Biochemist: The target is a tail assembly chaperone from Moraxella, or possibly one domain of it: MAKTLTDDELAQLERQEQEQAQAKQTQNEPDYAQDLSILFPNQSLLIGGKTVKLKEYAFVEWLALRQTYAPFIAKFTALMTASDDVLVDDVLAFFEDEFADLKGLLLASLDEPADFLDSLTLTEMESLMLGWWQVNKHFFMKSVVRAVRKNQTKSQSAGA

The starting minibinder is: SPNFSARELEYLDAFKRLGRKKYRRKIAADGADDEDETEEERRERIRKHVRKQRNVFSLFVGNEEILDLFERELFRELA

Folding the sequences together gives this model.
């Protein structure tokens, strides 16, 4: 048995929603603009009360990192290509399980000392991981693409 | 139609191929001996798989338009 609002109640609710949307938009727009122009350049995060900058790896730098962290990259690529069901939580669990290598990749993207990461809370670390991922994810996508191409070659042989 | 970069289209193609491969593997494990599924049940199974692959692809791309295109095209190719 469903409750039905009267026409007057519906009209009042719609007006209240419009007024709340306008108020939120007005209140948020000035704050958002100030944050964008002053406090949050696209490459910066607020972590543990500190403004922290993340960089995209330079190409030559990535070539060295790719060699050093080849086992991490291979395991990540296998997760993405071999597992039937890959959820976001599976990727986060992978980052935690492989943190010894991930730590080096994070530090290479930061201008912070190595012990900076030791004091971060879980929430702060996850924010940093997400920021790092946003800046550097295309390097890891290329590994997945390459692996897909290798599997296509094997599949064509089997299906011929 | 939306404009997508060459890189975005490359990733779209790769992840669609991966999604098809994962689906084929799943069907081989589950449906090797069973033909009782209705067409509605089959389409729902495909839709659930495609939704999972969309979520994974969203880790790499943030553009809702390319994610919508991915979901639509992968579903079409499996159905």
């Amino acid at each position: 048995m469903a409750k039905t609002l009267t026409d007057d109640e519906l009209a009042q609710l719609e007006r209240q929603e419009q007024e709340q949307a306008q108020a939120k938009q007005t209140q948020n727009e000035p704050d958002y603009a100030q944050d964008l122009s002053i406090l949050f350049p696209n490459q910066s995060l607020l972590i543990g009360g500190k403004t922290v900058k993340l960089k995209e790896y330079a190409f030559v730098e990535w070539l060295a990192l790719r060699q050093t962290y080849a086992p991490f990259i291979a395991k990540f690529t296998a997760l993405m290509t071999a597992s039937d069901d890959v959820l976001v939580d599976d990727v986060l669990a992978f980052f935690e399980d492989e943190f010894a290598d991930l730590k080096g990749l994070l530090l290479a993207s930061l201008d912070e000392p190595a012990d900076f990461l030791d004091s971060l809370t879980l929430t702060e670390m996850e924010s940093l991981m997400l920021g790092w991922w946003q800046v550097n994810k295309h390097f890891f996508m290329k590994s997945v693409v390459r692996a897909v191409r290798k599997n296509q070659t094997k599949s064509q042989s089997a299906g011929a | 139609s939306p404009n997508f970069s060459a890189r975005e289209l490359e990733y779209l193609d790769a992840f669609k191929r991966l999604g098809r491969k994962k689906y084929r593997r799943k069907i081989a494990a589950d449906g090797a001996d069973d033909e009782d599924e209705t067409e509605e049940e089959r389409r729902e199974r495909i839709r659930k798989h495609v939704r999972k692959q969309r979520n994974v692809f969203s880790l790499f791309v943030g553009n809702e338009e390319i994610l919508d295109l991915f979901e639509r095209e992968l579903f079409r190719e499996l159905a």

All structures and binding changes discussed here are computational predictions, not experimental observations.

What does K21T+K22E do?

Structural biologist: In the binder's first helix, Lys21 grazes the target's Asn151, and Lys22 hydrogen-bonds to the backbone of its Met80 and Ser83. The predicted effect is strongly negative, with no reliable binding arrangement. Glutamate cannot donate those hydrogen bonds and may be repelled by the target's Asp84, though either mutation could be responsible. The starting design remains the reference.

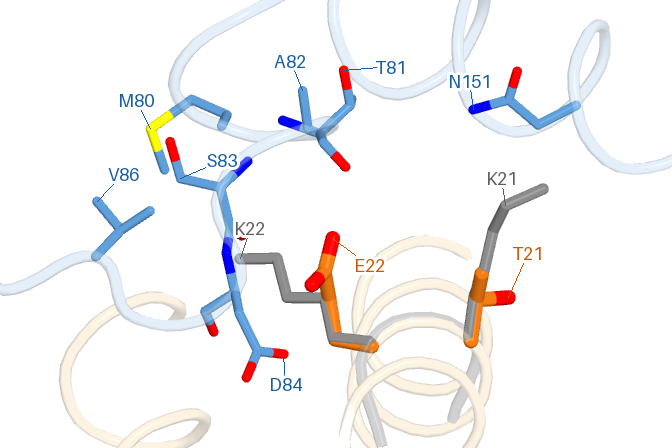
K21T+K22E overlaid on the reference pose near target Met80, Ser83 and Asn151, with old side chains gray, new ones orange and target residues blue. The close-ups each come from a single predicted structure, whose polar contacts are dashed; some don't hold up in repeat predictions, and the text doesn't count them.

Biochemist: What about E10M+K52H?

Structural biologist: Glu10, in the first helix, brushes the target's Val145, while Lys52, in the second, rests against its Asp85. The design ranks far lower and has no dependable pose. Losing a positive charge beside an acidic target loop may hurt, but the pair cannot be separated.

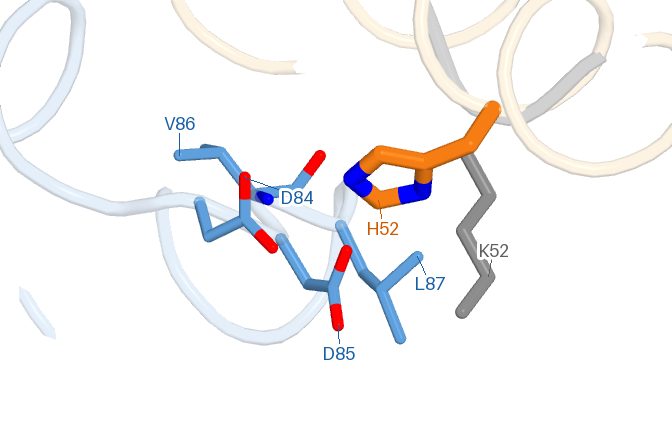
K52H overlaid on the reference pose beside target Asp84 and Asp85.

Biochemist: And K22R?

Structural biologist: This replaces the lysine that bonds to the target's Met80 and Ser83, and it scores level with the reference, which stays. Arginine keeps the Met80 bond and lies against the target's Asp84 and Val86. The binder shifts, and its Arg25 forms a salt bridge with Asp84. Another long, positive hydrogen-bond donor seems an even trade.

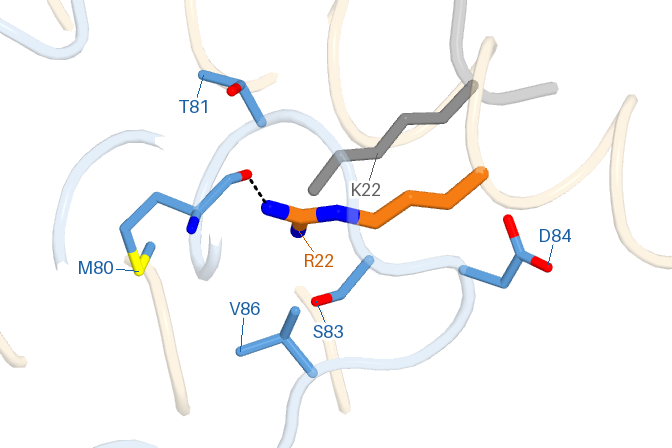
K22R with target Met80, Ser83, Asp84 and Val86.

Biochemist: How does R17M+F57E fare?

Structural biologist: Arg17, in the first helix, hydrogen-bonds to the target's Gln152, and Phe57, in the second, just reaches its Met141. The pair is predicted to destabilize the complex severely, leaving the pose uncertain. Methionine gives up the hydrogen bond and glutamate puts charge near a nonpolar side chain, so either might contribute.

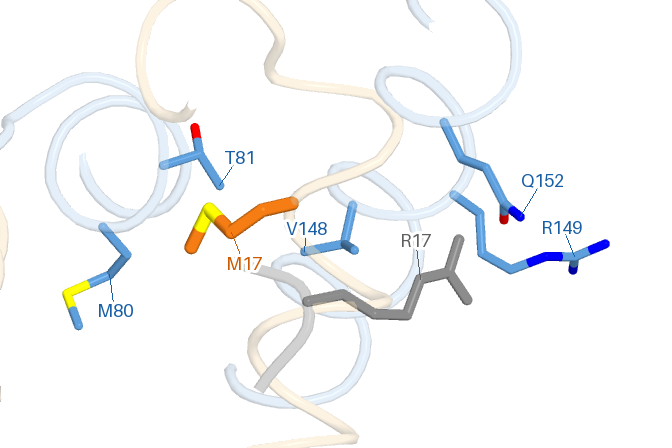
R17M overlaid on the reference pose near target Val148, Arg149 and Gln152.

Biochemist: What happens with R7Q+K22T?

Structural biologist: Arg7, early in the first helix, lightly touches the target's His138, and Lys22 makes the backbone bonds already described. This is expected to be a much weaker binder, with no convincing pose. Threonine is probably too short to stand in for lysine, although R7Q may matter too.

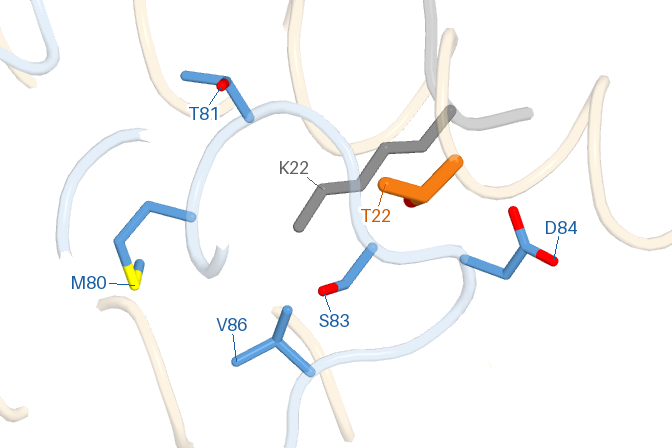
K22T near target Met80, Ser83 and Asp84.

Biochemist: And Y11D+F60V?

Structural biologist: Tyr11, in the first helix, lies on the target's Met141 and Val145. Phe60, in the second, nestles among its Phe76, Met80, Trp133 and Met141, with a backbone hydrogen bond to Lys137. The design scores far below the reference and finds no reliable placement. Removing both rings plausibly strips much of the cover from this hydrophobic surface.

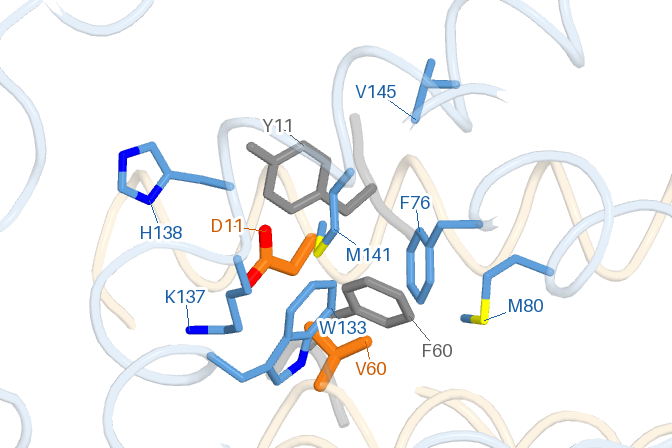
Y11D+F60V with target Phe76, Met80, Trp133, Met141 and Val145.

Biochemist: What does R17Q+G62D do?

Structural biologist: Arg17 bonds to the target's Gln152, while Gly62, in the loop after the second helix, has no consistent partner. The predicted effect is positive, and this becomes the reference. Asp62 forms a salt bridge with the target's Lys137. Gln17 only skims the target's Val148 and Gln152, and binder Arg25 loses its bond to the target's Ala82 backbone. The new charge pair is a plausible explanation, but neither mutation appears alone.

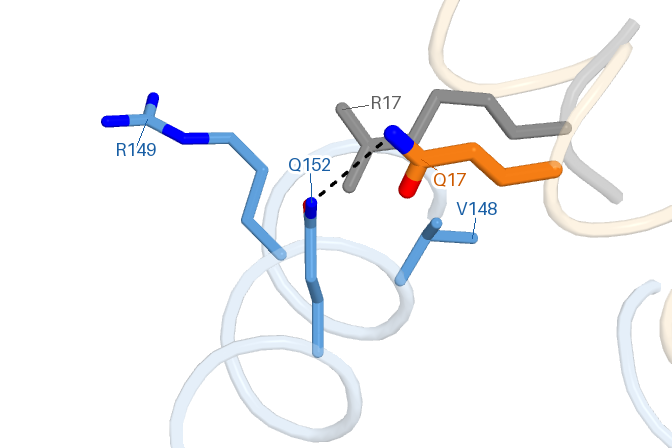
R17Q with target Val148, Arg149 and Gln152.

Biochemist: What about E37L?

Structural biologist: Glu37 sits in a binder loop with no lasting target contact. The predicted effect is neutral, so the reference stands. Leucine makes no lasting contact either, which probably explains why it matters so little, even though the Arg25 bond returns.

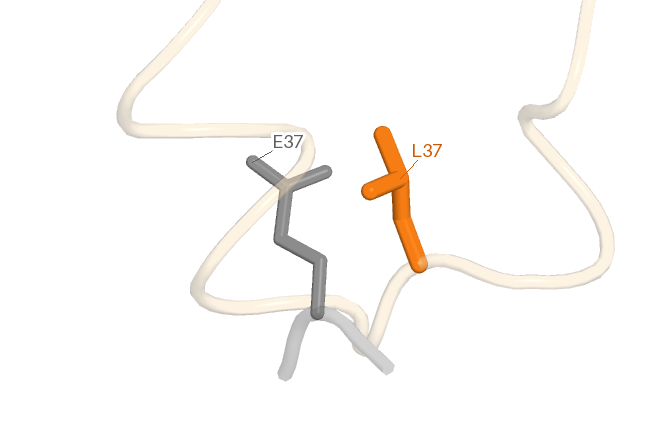
E37L, with no target residue close enough to draw.

Biochemist: How about F60Y?

Structural biologist: That adds a hydroxyl to the ring surrounded by the target's Phe76, Met80, Trp133 and Met141. The design ranks much lower. Tyrosine keeps most of those neighbors but trades Phe76 for the target's Phe140. The likely problem is that a polar group fits poorly in this hydrophobic pocket and displaces the ring.

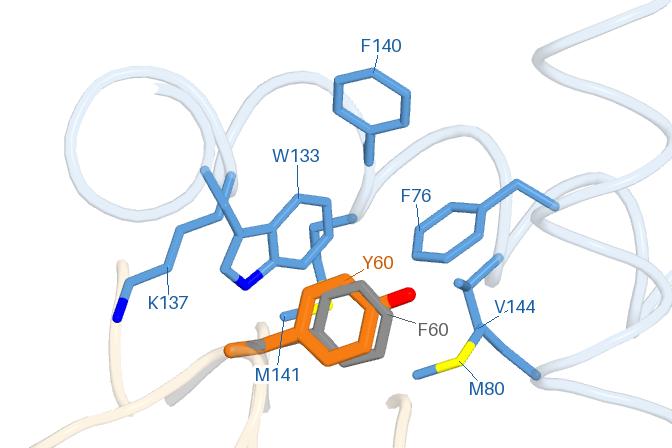
F60Y among target Phe76, Met80, Trp133, Phe140 and Met141.

Biochemist: And K22Y?

Structural biologist: In the current reference, Lys22 bonds to the target's Met80 and Ser83 backbone and leans on its Thr81. The mutation is predicted to destabilize the complex greatly. Tyrosine retains the Met80 bond and meets the target's Ser83, Asp84 and Val86, but the binder shifts and its Lys52 loses hold of Asp84 and Asp85. Since arginine is tolerated with similar contacts, positive charge and flexibility probably matter here.

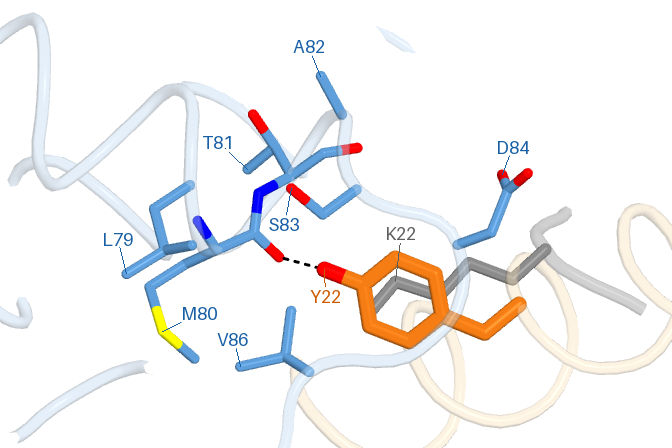
K22Y with target Met80, Ser83, Asp84 and Val86.

Biochemist: What does L18H+L59M give?

Structural biologist: Leu18, in the first helix, touches the target's Thr81 and Val148. Leu59, in the second, sits against its Met80, Val86, Val88 and Val91, with a backbone bond to Trp133. The design is expected to be a far weaker binder. His18 keeps its neighbors and adds a bond to the Thr81 backbone, but Met59 loses Val86, and binder Lys22 lets go of Met80 and Thr81. The leucines may seat the helices better, though their separate roles are unresolved.

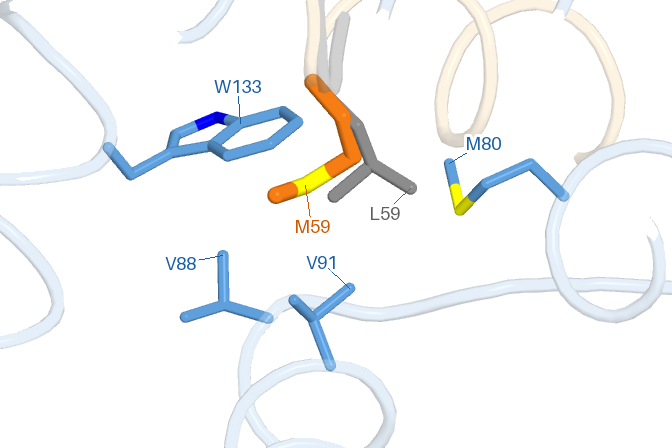
L59M with target Met80, Val88, Val91 and Trp133, the old binder overlaid on the new pose.

Biochemist: What about A14M+F60S?

Structural biologist: Ala14, in the first helix, lies against the target's Val145, and Phe60 fills the hydrophobic pocket. The predicted effect is strongly negative, and no trustworthy pose emerges. Small, polar serine would leave the pocket largely empty, while methionine might crowd Val145. Either could be enough.

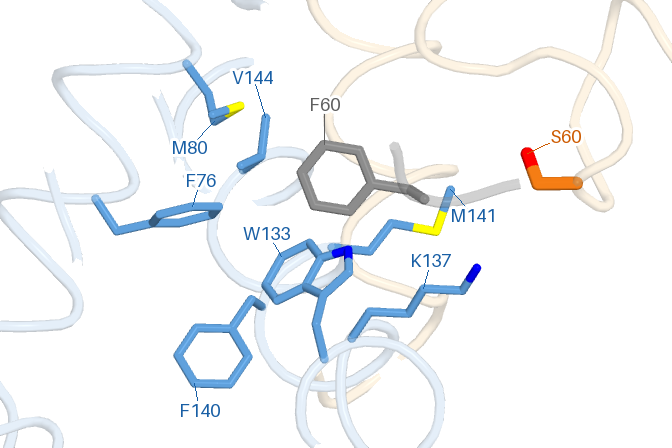
F60S overlaid on the reference pose among target Phe76, Met80, Trp133 and Met141.

Biochemist: And L18A+Q53R?

Structural biologist: Leu18 spans the target's Thr81 and Val148, and Gln53, in the second helix, bonds to its Asp84 backbone. This scores far below the reference. Arg53 keeps that bond, but Ala18 reaches only Val148. Binder Lys22 again loses Met80 and Thr81, and the salt bridge from Lys52 to Asp84 disappears. Leucine may help hold Lys22 in place, though arginine could also disturb its neighbors.

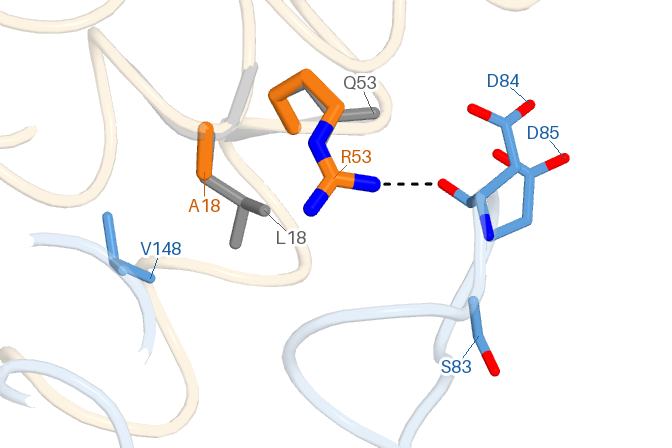
L18A+Q53R with target Asp84, Asp85 and Val148, the old binder overlaid on the new pose.

Biochemist: What does K52A do?

Structural biologist: Lys52 pairs with the target's Asp84 and rests on its Asp85. The design ranks lower. Alanine merely grazes the target's Val86, and binder Leu59 slips off Met80 and Val86. Binder Arg25 picks up a salt bridge to Asp84, apparently without making up the loss. This suggests that the acidic loop favors a long, positive side chain at 52.

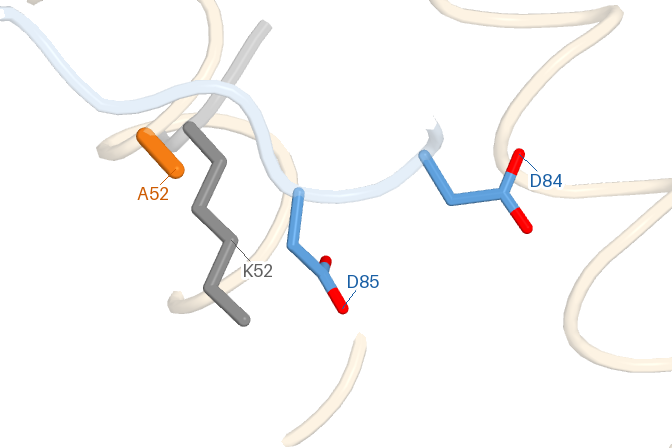
K52A beside target Asp84 and Asp85.

Biochemist: How does Q17H fare?

Structural biologist: Gln17 has only glancing contact with the target's Val148 and Gln152. The design scores about the same as the reference and is not carried forward. Histidine sits more snugly against both residues, so extra packing at this position seems to count for little.

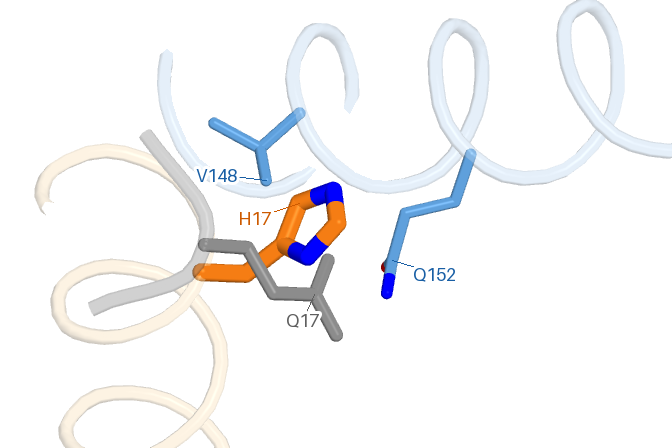
Q17H with target Val148 and Gln152.

Biochemist: And F15M?

Structural biologist: Phe15, in the first helix, lies on the target's Met141 and Val144. The mutation is predicted to stabilize the complex, and it is kept. Methionine touches only Met141, but binder Arg7 now settles against the target's His138, and Glu10 meets its Val145 and forms a salt bridge with its Lys142. A slimmer, flexible side chain may let that end of the helix sit closer.

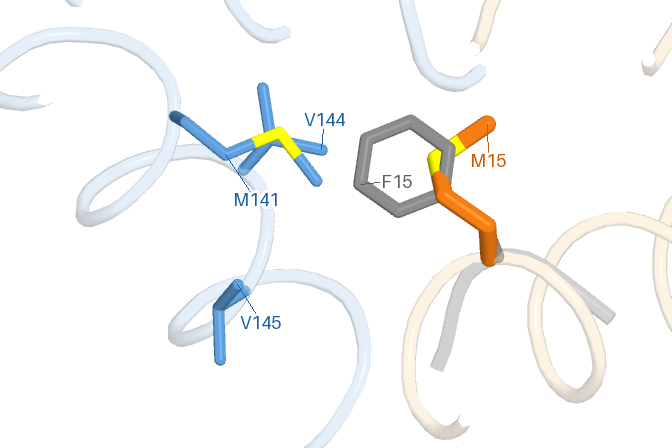
F15M with target Met141, Val144 and Val145.

Biochemist: Which design is best overall?

Structural biologist: The one carrying F15M+R17Q+G62D, which has a confidently modelled interface and is expected to be a much stronger binder than the start: SPNFSARELEYLDAMKQLGRKKYRRKIAADGADDEDETEEERRERIRKHVRKQRNVFSLFVDNEEILDLFERELFRELA

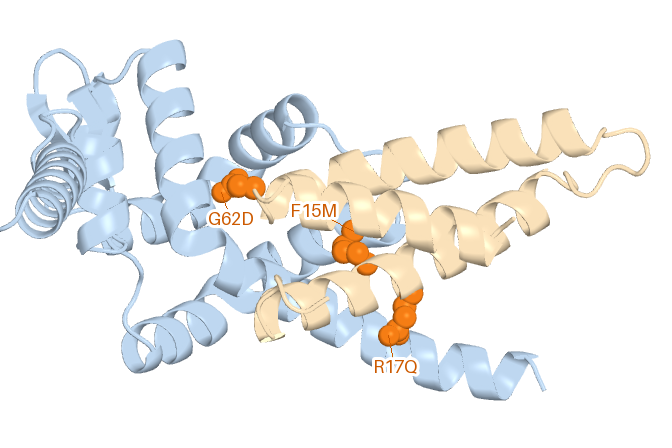
The final complex, with the target pale blue, the binder pale orange and side chains that differ from the start as orange spheres.

Biochemist: So what does this target want from a binder?

Structural biologist: The predictions favor a hydrophobic center flanked by complementary charges. Binder Phe60 fills the pocket of Phe76, Met80, Trp133 and Met141, with Leu59 covering the neighboring valines. Along the first helix, Tyr11, Ala14, Met15 and Leu18 cover the target's Met141, Val145, Val148 and Thr81. Methionine is preferred to phenylalanine at 15, while the evidence for 11, 14, 18 and 59 comes only from paired mutations.

Around the target's Asp84 loop, they favor lysine or arginine at binder position 22 and lysine at 52. Acidic residues at 10 and 62 face the target's Lys142, Arg149 and Lys137, though the benefit of Asp62 is not isolated. Position 17 accepts glutamine or histidine, and 37 makes little difference. The changes to avoid are tyrosine at 60 or 22, alanine at 52 and, less certainly, small residues at 60 or short or acidic ones at 22.